# Reading an antibody interface on a CPCC domain protein

The target is a cysteine-rich CPCC domain-containing protein from Bacillota, and the sequence used here may be just one domain of it.

Target sequence: MKKYRCLCCGNLTLATRAEYDICPVCFWEDDAYLMLDGDEMRFLYYEQKPLPEDLLNLHSGANHGLTLKEGQQNYKAFGACEKEMIPHVRKPKPFEKS

The binder is a 223-residue antibody Fv with a heavy chain (HC) and a light chain (LC).

Starting design: VH: QVQLQESGPGLVKPSETLSLTCTVSGFSVGDQYWHWVRQAPGKGLEWLGVILPGESTAYNTPFTSRLTISVDTSKNQFSLKLSSVTAADTAVYYCARFRGRAYDHWGQGTLVTVSS VL: EIVLTQSPDFQSVTPKEKVTITCRASQSVGTALHWYQQKPDQSPKLLIKHASTLESGIPSRFSGSGSGTDFTLTINSLEAEDAATYYCQQPNIFGTTFGQGTKLEIK

Here is the predicted structure of the unmutated complex.
């Protein structure tokens, strides 16, 4: 039962990687565009490494043009990837945290 | 294997409340995105609304005053209530799971007829 | 609200022919456009997600293309079992909409 870490909030909430799953904690969509460079997955095991600055600054169409960096800052500030999602999020469960 | 099954009365009188339940098996109803979609006879698919893992809801604009979607984790079910029905609400009602931005599992559908 | 307009509404087709169905969105949806098949008296079945990704278990004769506002579902070498109504969908979780449907009938 493998879970993938949401790139926005860091919680282990996603059933798949790069298939547009929505994180129930912060509501970030796991946009395939951010994860692929042509035919290759940009960052295998990125959950174990600091995210590169280029990835943090890519605009995500699936997230209304937000960059991942903006989503992360929003999550830190108010618990969701963007303000409109605040009514829809939930707190992470203990097993979803590191 | 995930299975969805709609249940509820097939006949509802005008002005009353339509009430349906979707029973989920092979999978926990928690932490998923559950939708209701309907299809009037001979017509296309119409989205009604969604309930989220945090149990908040969003409804299609025409239904915001009449529609309630809820979840019961103890019974592994989610439900639809549509108040003040008219003949225009006669349709096949489907429950569906939303994952990866698509409806990957659908119930079989249940016909609800609104008639005197 | 994003309106999806399919074309044609109805098409009578012969087995082995190539069939093309289009979906036009009233505003750009990027690649967020899915296709469903619905046979008579059955629930819809996901065929293609994200404009062009074939769902697991779907025959390779089905393909999808497009981005932005113009999308195409193609059935290469139609089979009799493909007689159904086809719907496109833009999947905004807070306001998803469907096209009006395209009914395919076998001659």
């Amino acid at each position: 039962m493998k879970k993938y870490r949401c790139l926005c909030c860091g919680n282990l909430t996603l059933a798949t990687r790069a298939e547009y799953d929505i994180c129930p904690v912060c509501f970030w969509e796991d946009d395939a565009y951010l994860m692929l460079d042509g035919d290759e997955m940009r960052f295998l095991y990125y959950e174990q490494k600091p995210l590169p600055e280029d990835l943090l600054n890519l605009h995500s169409g699936a997230n209304h043009g937000l960059t991942l960096k903006e989503g992360q800052q929003n999550y830190k500030a108010f618990g969701a990837c963007e303000k409109e999602m605040i009514p829809h999020v939930r707190k992470p469960k203990p097993f979803e945290k590191s | 294997q995930v299975q969805l099954q709609e249940s509820g009365p097939g006949l509802v009188k005008p002005s009353e409340t339509l009430s349906l339940t979707c029973t989920v098996s092979g999978f926990s109803v928690g932490d998923q995105y559950w939708h209701w979609v309907r299809q009037a006879p001979g017509k296309g698919l119409e989205w009604l609304g969604v309930i989220l893992p945090g149990e908040s809801t969003a409804y299609n604009t025409p239904f915001t005053s009449r529609l309630t979607i809820s979840v019961d984790t103890s019974k592994n079910q989610f439900s639809l209530k549509l108040s003040s029905v008219t003949a225009a609400d006669t349709a096949v009602y489907y429950c569906a799971r939303f994952r990866g931005r698509a409806y990957d599992h659908w119930g079989q559908g249940t016909l609800v007829t609104v008639s005197s | 609200e994003i309106v999806l307009t399919q074309s044609p509404d109805f098409q009578s087709v012969t087995p082995k022919e190539k069939v093309t169905i289009t979906c036009r969105a009233s505003q750009s949806v990027g690649t967020a456009l899915h296709w469903y098949q619905q046979k008579p008296d059955q629930s819809p079945k996901l065929l293609i997600k994200h404009a062009s990704t074939l769902e697991s278990g779907i025959p390779s004769r089905f393909s999808g293309s497009g981005s932005g506002t113009d999308f195409t579902l193609t059935i290469n070498s139609l089979e009799a079992e493909d007689a159904a109504t086809y719907y496109c969908q833009q999947p905004n979780i807070f306001g998803t909409t469907f096209g009006q449907g395209t009914k395919l009938e076998i001659k």

The site includes target strand residues Y20, D21, I22, F27 and E29, with P24 in a loop among them. Later in the sequence come helical M85, P87 and H88 and loop residues V89, R90 and K93. Binder residues always carry HC or LC, and numbering runs sequentially along each chain, without an antibody numbering scheme.

All structures and binding effects here come from computation, and none has been measured. Each round makes replacements in the best design so far, called the parent.

## The aromatic patches and their neighbours

Round 1 combines HC S56I with LC F94S, and the predicted strength of binding shrinks. In the parent, HC S56 hydrogen-bonds to target H88, while LC F94 rests against target F27, M85 and H88. Isoleucine has no hydroxyl for that bond, and serine is too small to cover what a phenyl ring covers. Either loss could matter, but the variant has no reliable modelled pose to check this against.

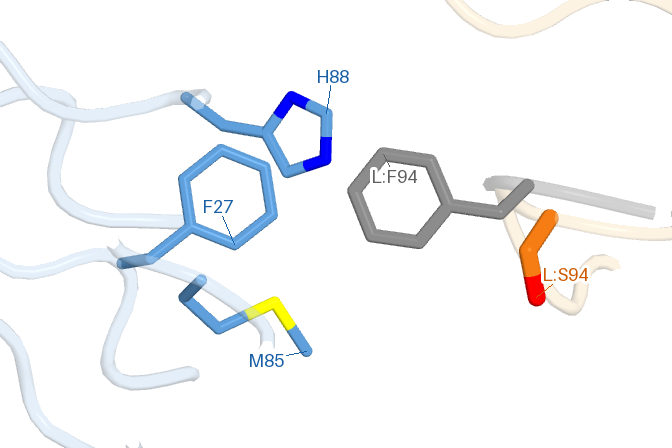
LC F94S, laid onto the parent's pose near target F27, M85 and H88, with the old side chain gray, the new one orange and target residues blue. Here and below, any dashes link polar atoms that lie close in one sampled model; some don't hold up in repeat predictions, and the text doesn't count them.

Round 2 pairs HC R101E with LC T31W, which is predicted to be unfavorable for binding. HC R101 lies against target Y20 and E29 and forms a salt bridge with the latter, whereas LC T31 has no steady contact. The variant cannot be placed with confidence. Putting an acid opposite target E29 is the likelier problem, though the bulky tryptophan may contribute.

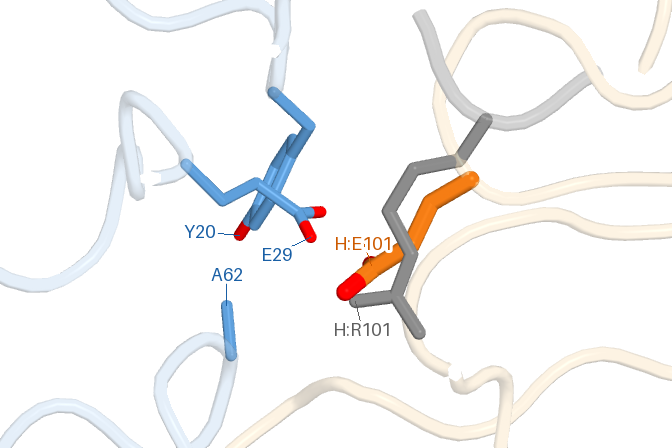
HC R101E with target Y20, E29 and A62.

In round 3, HC G54E and LC H50Y render the binder less sticky toward the target in the model. HC G54 only grazes target H88 and R90, and LC H50 leans on target Y20. Glutamate near an arginine sounds attractive, as does tyrosine beside another ring, but both replacements need extra room. Crowding is one possible explanation, with no dependable pose to confirm it.

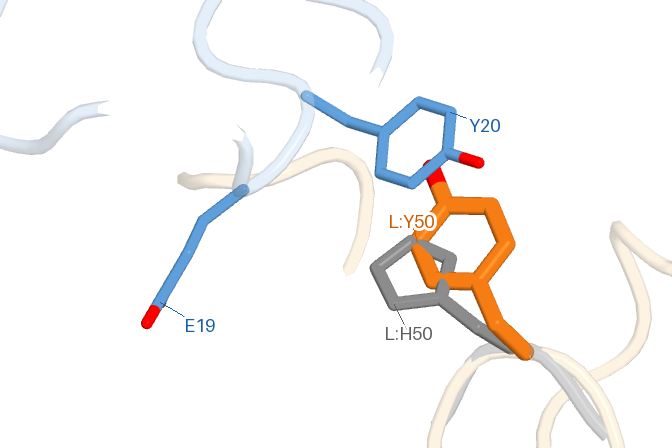
LC H50Y, laid onto the parent's pose, with target E19 and Y20.

Round 4 brings HC P53A and LC T96P, which, judged against the parent, confer essentially no change in predicted binding. HC P53 sits against target P24, and LC T96 makes no lasting contact. Alanine might preserve some of that small nonpolar contact, although the variant's placement is uncertain and opposing effects could cancel. Neither replacement is kept.

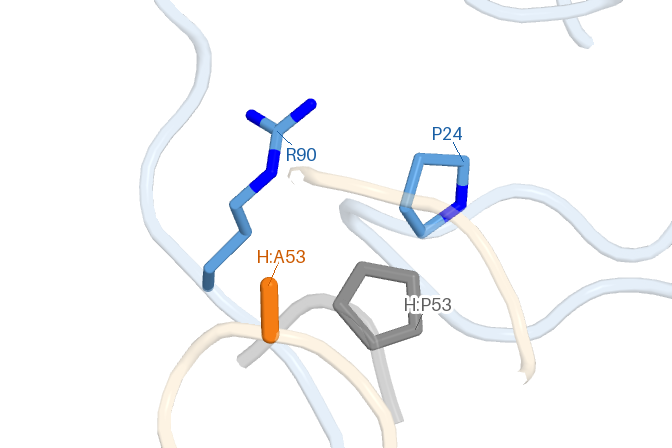
HC P53A with target P24 and R90.

## The strand around target D21 and I22

Round 5 tests HC R99L with LC F94P, and in silico the affinity declines relative to the parent. Leucine cannot reproduce the salt bridge from HC R99 to target D21. Proline removes the ring facing target F27, M85 and H88, and may also reshape CDR-L3. No convincing pose emerges, and the two likely costs cannot be separated.

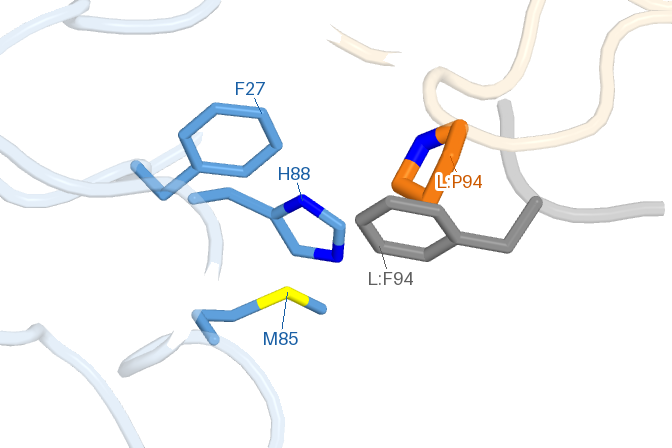
LC F94P with target F27, M85 and H88.

For the round 6 variant, HC Y33D plus LC H50T, the computed strength of binding drops. HC Y33 hydrogen-bonds to the backbone of target I22 and nestles against target I22 and F27. Aspartate is short and charged, a poor match for that nonpolar surface, and threonine offers target Y20 less to lean on than histidine does. Lost packing is a reasonable inference, though the variant's geometry is unresolved. The starting design remains the parent.

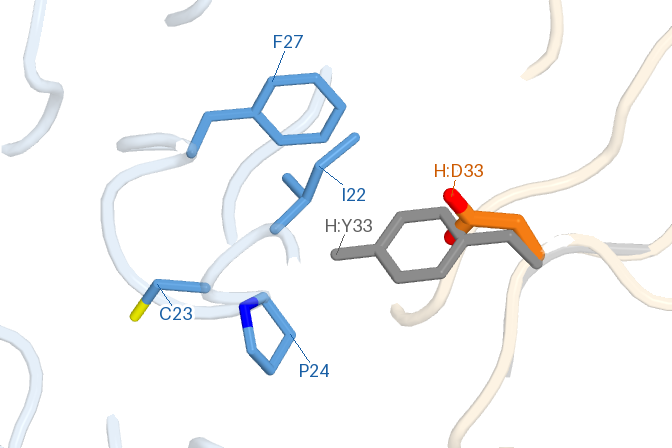
HC Y33D, laid onto the parent's pose, with target I22, C23, P24 and F27.

Round 7 introduces HC F27Y and HC F98Y, and the predicted effect on binding is favorable. Each replacement adds a hydroxyl to an existing ring. HC position 27 goes from no steady contact to brushing target M1, while HC position 98 only skims target I22 both before and after. These marginal contacts do not explain the gain. Both tyrosines are carried forward in the new parent.

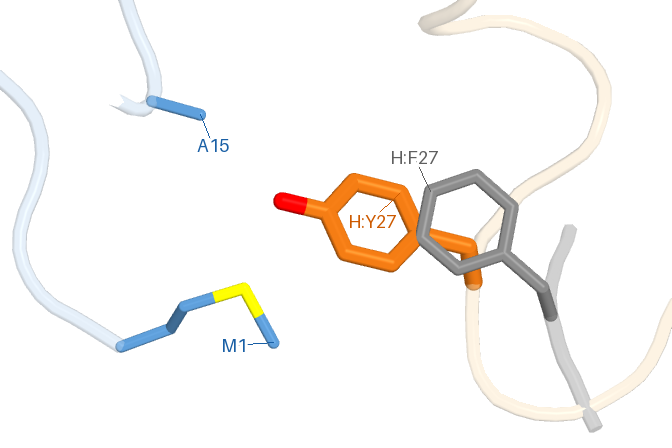
HC F27Y with target M1 and A15.

## CDR-H2 between target P24 and R90

In round 8, HC P53W and HC G54D are predicted to make the binder far less sticky. The parent has a compact proline against target P24 and a glycine just within reach of target R90. Tryptophan may be too large here, or the pair may distort the loop; the modelling gives no trustworthy pose. As in round 3, a variant with an acid at HC position 54 fares worse despite the nearby arginine.

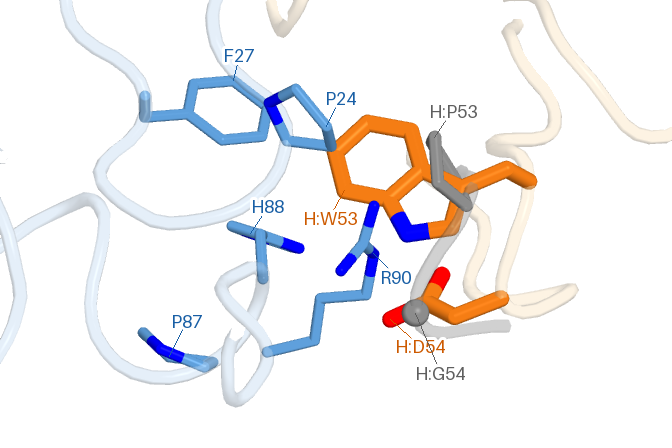
HC P53W and HC G54D with target P24, F27, P87, H88 and R90.

Round 9 makes HC P53Q and HC G54S, which, set against the parent, confer greatly improved predicted binding. HC Q53 keeps the contact that proline makes with target P24 and adds a hydrogen bond to target R90. HC S54 hydrogen-bonds to the backbone of target H88, a bond the glycine does not make. Elsewhere, HC Y33 gains contact with target P24.

Neutral polar side chains seem to suit this spot when they can reach a partner without sacrificing packing. The credit belongs to the pair, and both enter the new parent.

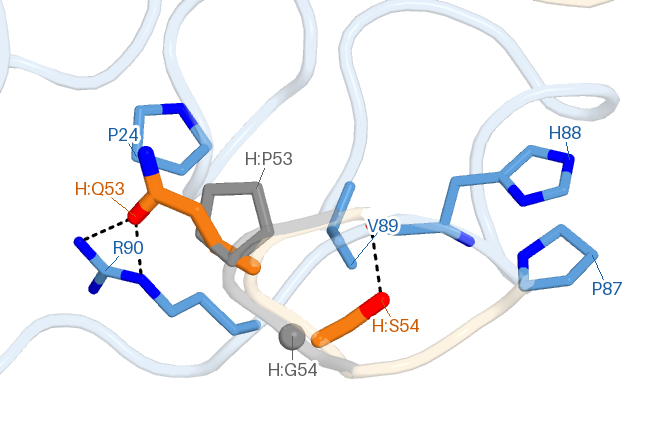
HC P53Q and HC G54S with target P24, P87, H88, V89 and R90.

## The CDR3 loops and CDR-H1

Round 10 tries HC G100N with HC R101Y, and the computed affinity falls far below the parent's. The backbone of HC G100 hydrogen-bonds to target D21, while HC R101 lies along target Y20 and pairs with target E29. Tyrosine could still offer packing, but it has no positive charge. Asparagine may also disturb a backbone shape that glycine adopts easily. Both ideas are inferences, since the variant's binding mode is uncertain.

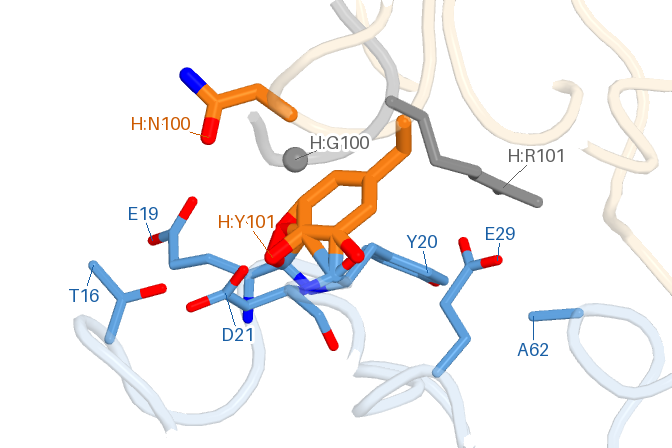
HC R101Y and HC G100N with target T16, E19, Y20, D21, E29 and A62.

With HC S54Q and LC F94Q in round 11, the expected strength of binding shrinks sharply. Glutamine can form hydrogen bonds, but it may be too long to meet the backbone of target H88 as HC S54 does. At LC position 94, it puts a flexible amide where a ring meets target F27, M85 and H88. The variant settles into no clear pose, so either mismatch could be responsible.

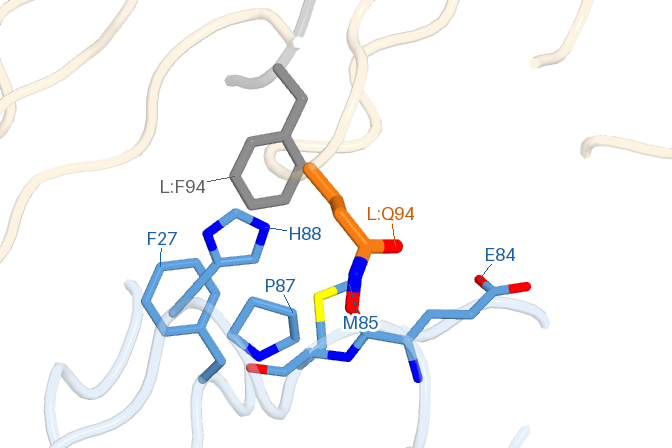
LC F94Q with target F27, E84, M85, P87 and H88.

Round 12 couples HC Y33L with LC F94W, and the modelled result for binding is unfavorable. LC W94 still reaches target F27, M85 and H88. HC L33, however, loses both the tyrosine's hydrogen bond to the target backbone and its packing against target I22, P24 and F27.

The changes spread: HC Q53 loses its bond to target R90, and LC I93 comes away from target I22 and F27. The missing tyrosine looks like the main cost, but the larger tryptophan could also be displacing its neighbours. The round 9 design stays as the parent.

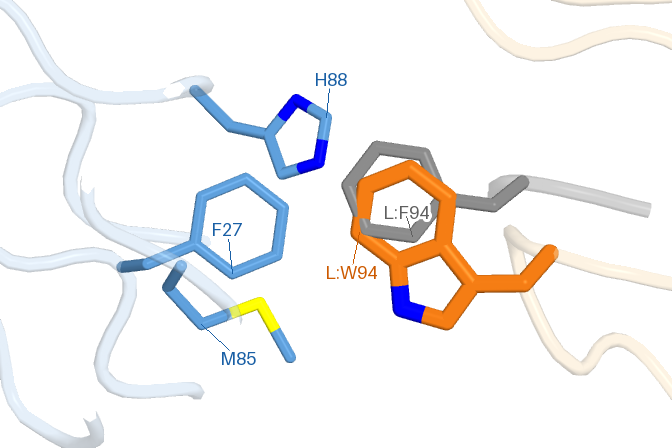
LC F94W with target F27, M85 and H88.

## The target H88 and Y20 sides of the site

Round 13 makes HC L52F and HC Q53P, which, compared with the parent, confer improved predicted binding. HC F52 meets target F27 and H88 just as leucine does, and an aromatic side chain plausibly fits those rings better. The restored proline keeps contact with target P24 but gives up the hydrogen bond to target R90.

Elsewhere, HC S54 gains contact with target V89, and HC D31 regains a salt bridge to target R90 seen in the starting design, while also nearing the like-charged target E96. HC Y33 loses its packing against target P24 and F27, as does HC R101 against target E29. With so many shifts, the gain cannot be assigned to a single contact, but the glutamine's hydrogen bond is evidently dispensable in this setting. This variant becomes the parent.

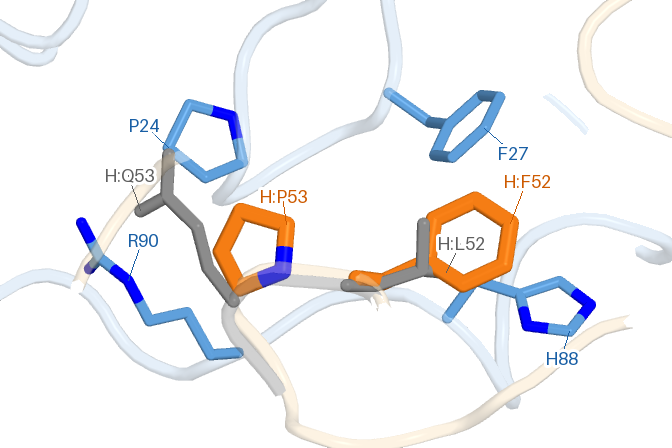
HC L52F and HC Q53P with target P24, F27, H88 and R90.

Round 14 combines HC R99S with LC H50W, and in silico the affinity declines steeply from the parent's. LC W50 still lies against target Y20, as histidine does. HC S99 has no steady contact, so the salt bridge to target D21 is gone, and the backbone bond from HC G100 to that aspartate goes too. HC R101 also loses contact with target A62, while HC Y27 settles against target M1. Losing the hold on target D21 is the likeliest cause, consistent with round 5, though neither round isolates it.

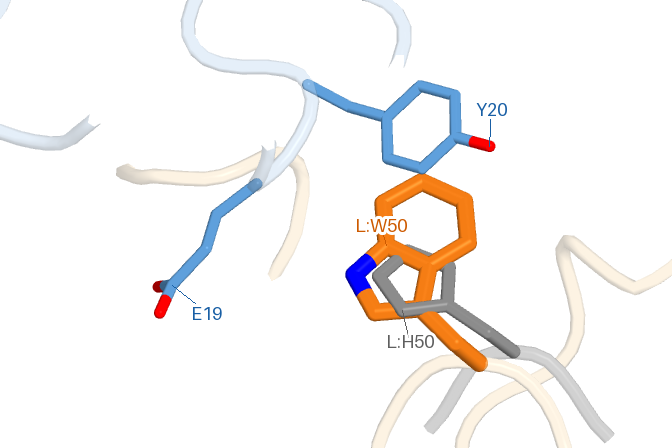
LC H50W with target E19 and Y20.

In round 15, HC F52Y and HC P53M leave the binder much less sticky by prediction. In the parent, HC F52 fits against target F27 and H88, and HC P53 against target P24. The added hydroxyl may lack room or a partner, and methionine trades a compact, rigid ring for a long flexible chain. Without a credible pose, the cause stays open. The parent is retained.

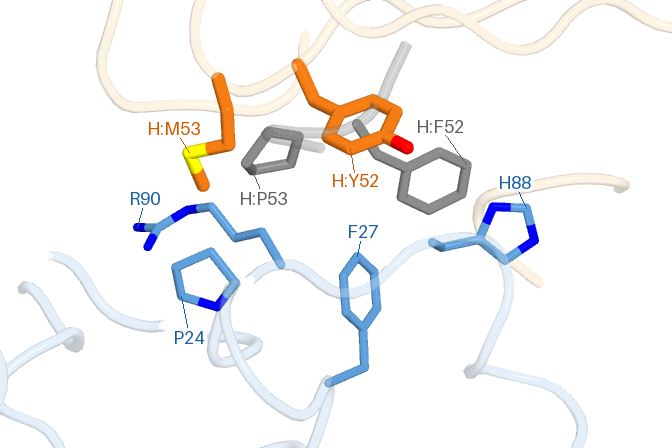
HC F52Y and HC P53M with target P24, F27, H88 and R90.

## The whole interface

The best design overall comes from round 13. It is predicted to bind far better than the start, and its modelled interface is confident. It carries HC F27Y, HC L52F, HC G54S and HC F98Y, with HC position 53 back at proline and the LC unchanged.

Final design: VH: QVQLQESGPGLVKPSETLSLTCTVSGYSVGDQYWHWVRQAPGKGLEWLGVIFPSESTAYNTPFTSRLTISVDTSKNQFSLKLSSVTAADTAVYYCARYRGRAYDHWGQGTLVTVSS VL: EIVLTQSPDFQSVTPKEKVTITCRASQSVGTALHWYQQKPDQSPKLLIKHASTLESGIPSRFSGSGSGTDFTLTINSLEAEDAATYYCQQPNIFGTTFGQGTKLEIK

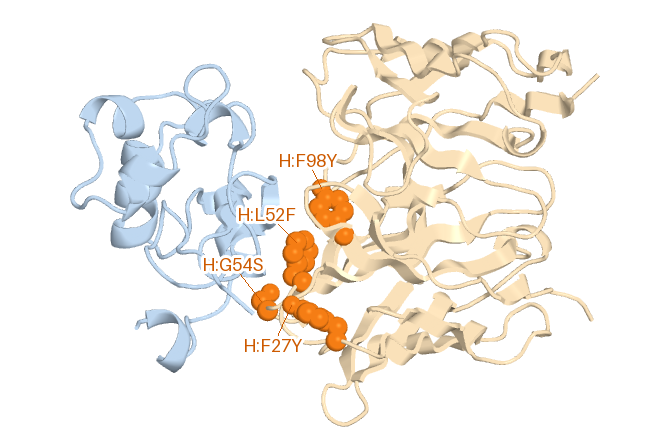
The final complex, with the target pale blue, the binder pale orange and side chains that differ from the start shown as orange spheres.

On the target's acidic strand residues, the predictions favor long, positive side chains: HC R99 for target D21 and HC R101 for target E29, with HC G100 offering its backbone between them. The charges are reversed where HC D31 pairs with target R90 and K93, though that position is never varied.

On the nonpolar and aromatic surfaces, they favor well-fitted rings. HC Y33 covers target I22 and bonds to its backbone, HC F52 and LC F94 share target F27 and H88, and LC H50 meets target Y20. In CDR-H2, the favored arrangement has proline or glutamine at HC position 53 against target P24, with small hydroxyl side chains at HC S54 and HC S56 bonding around target P87 and H88. HC Y27 and HC Y98 are favored as a pair, for reasons the contacts leave unclear.

The predictions disfavor variants that remove either of those CDR-H3 arginines, replace HC Y33, LC H50 or LC F94, put an acid or a longer side chain at HC position 54, or bring tryptophan or methionine to HC position 53. Every round changes a pair of residues, so these preferences are firmer for the combinations than for any single replacement.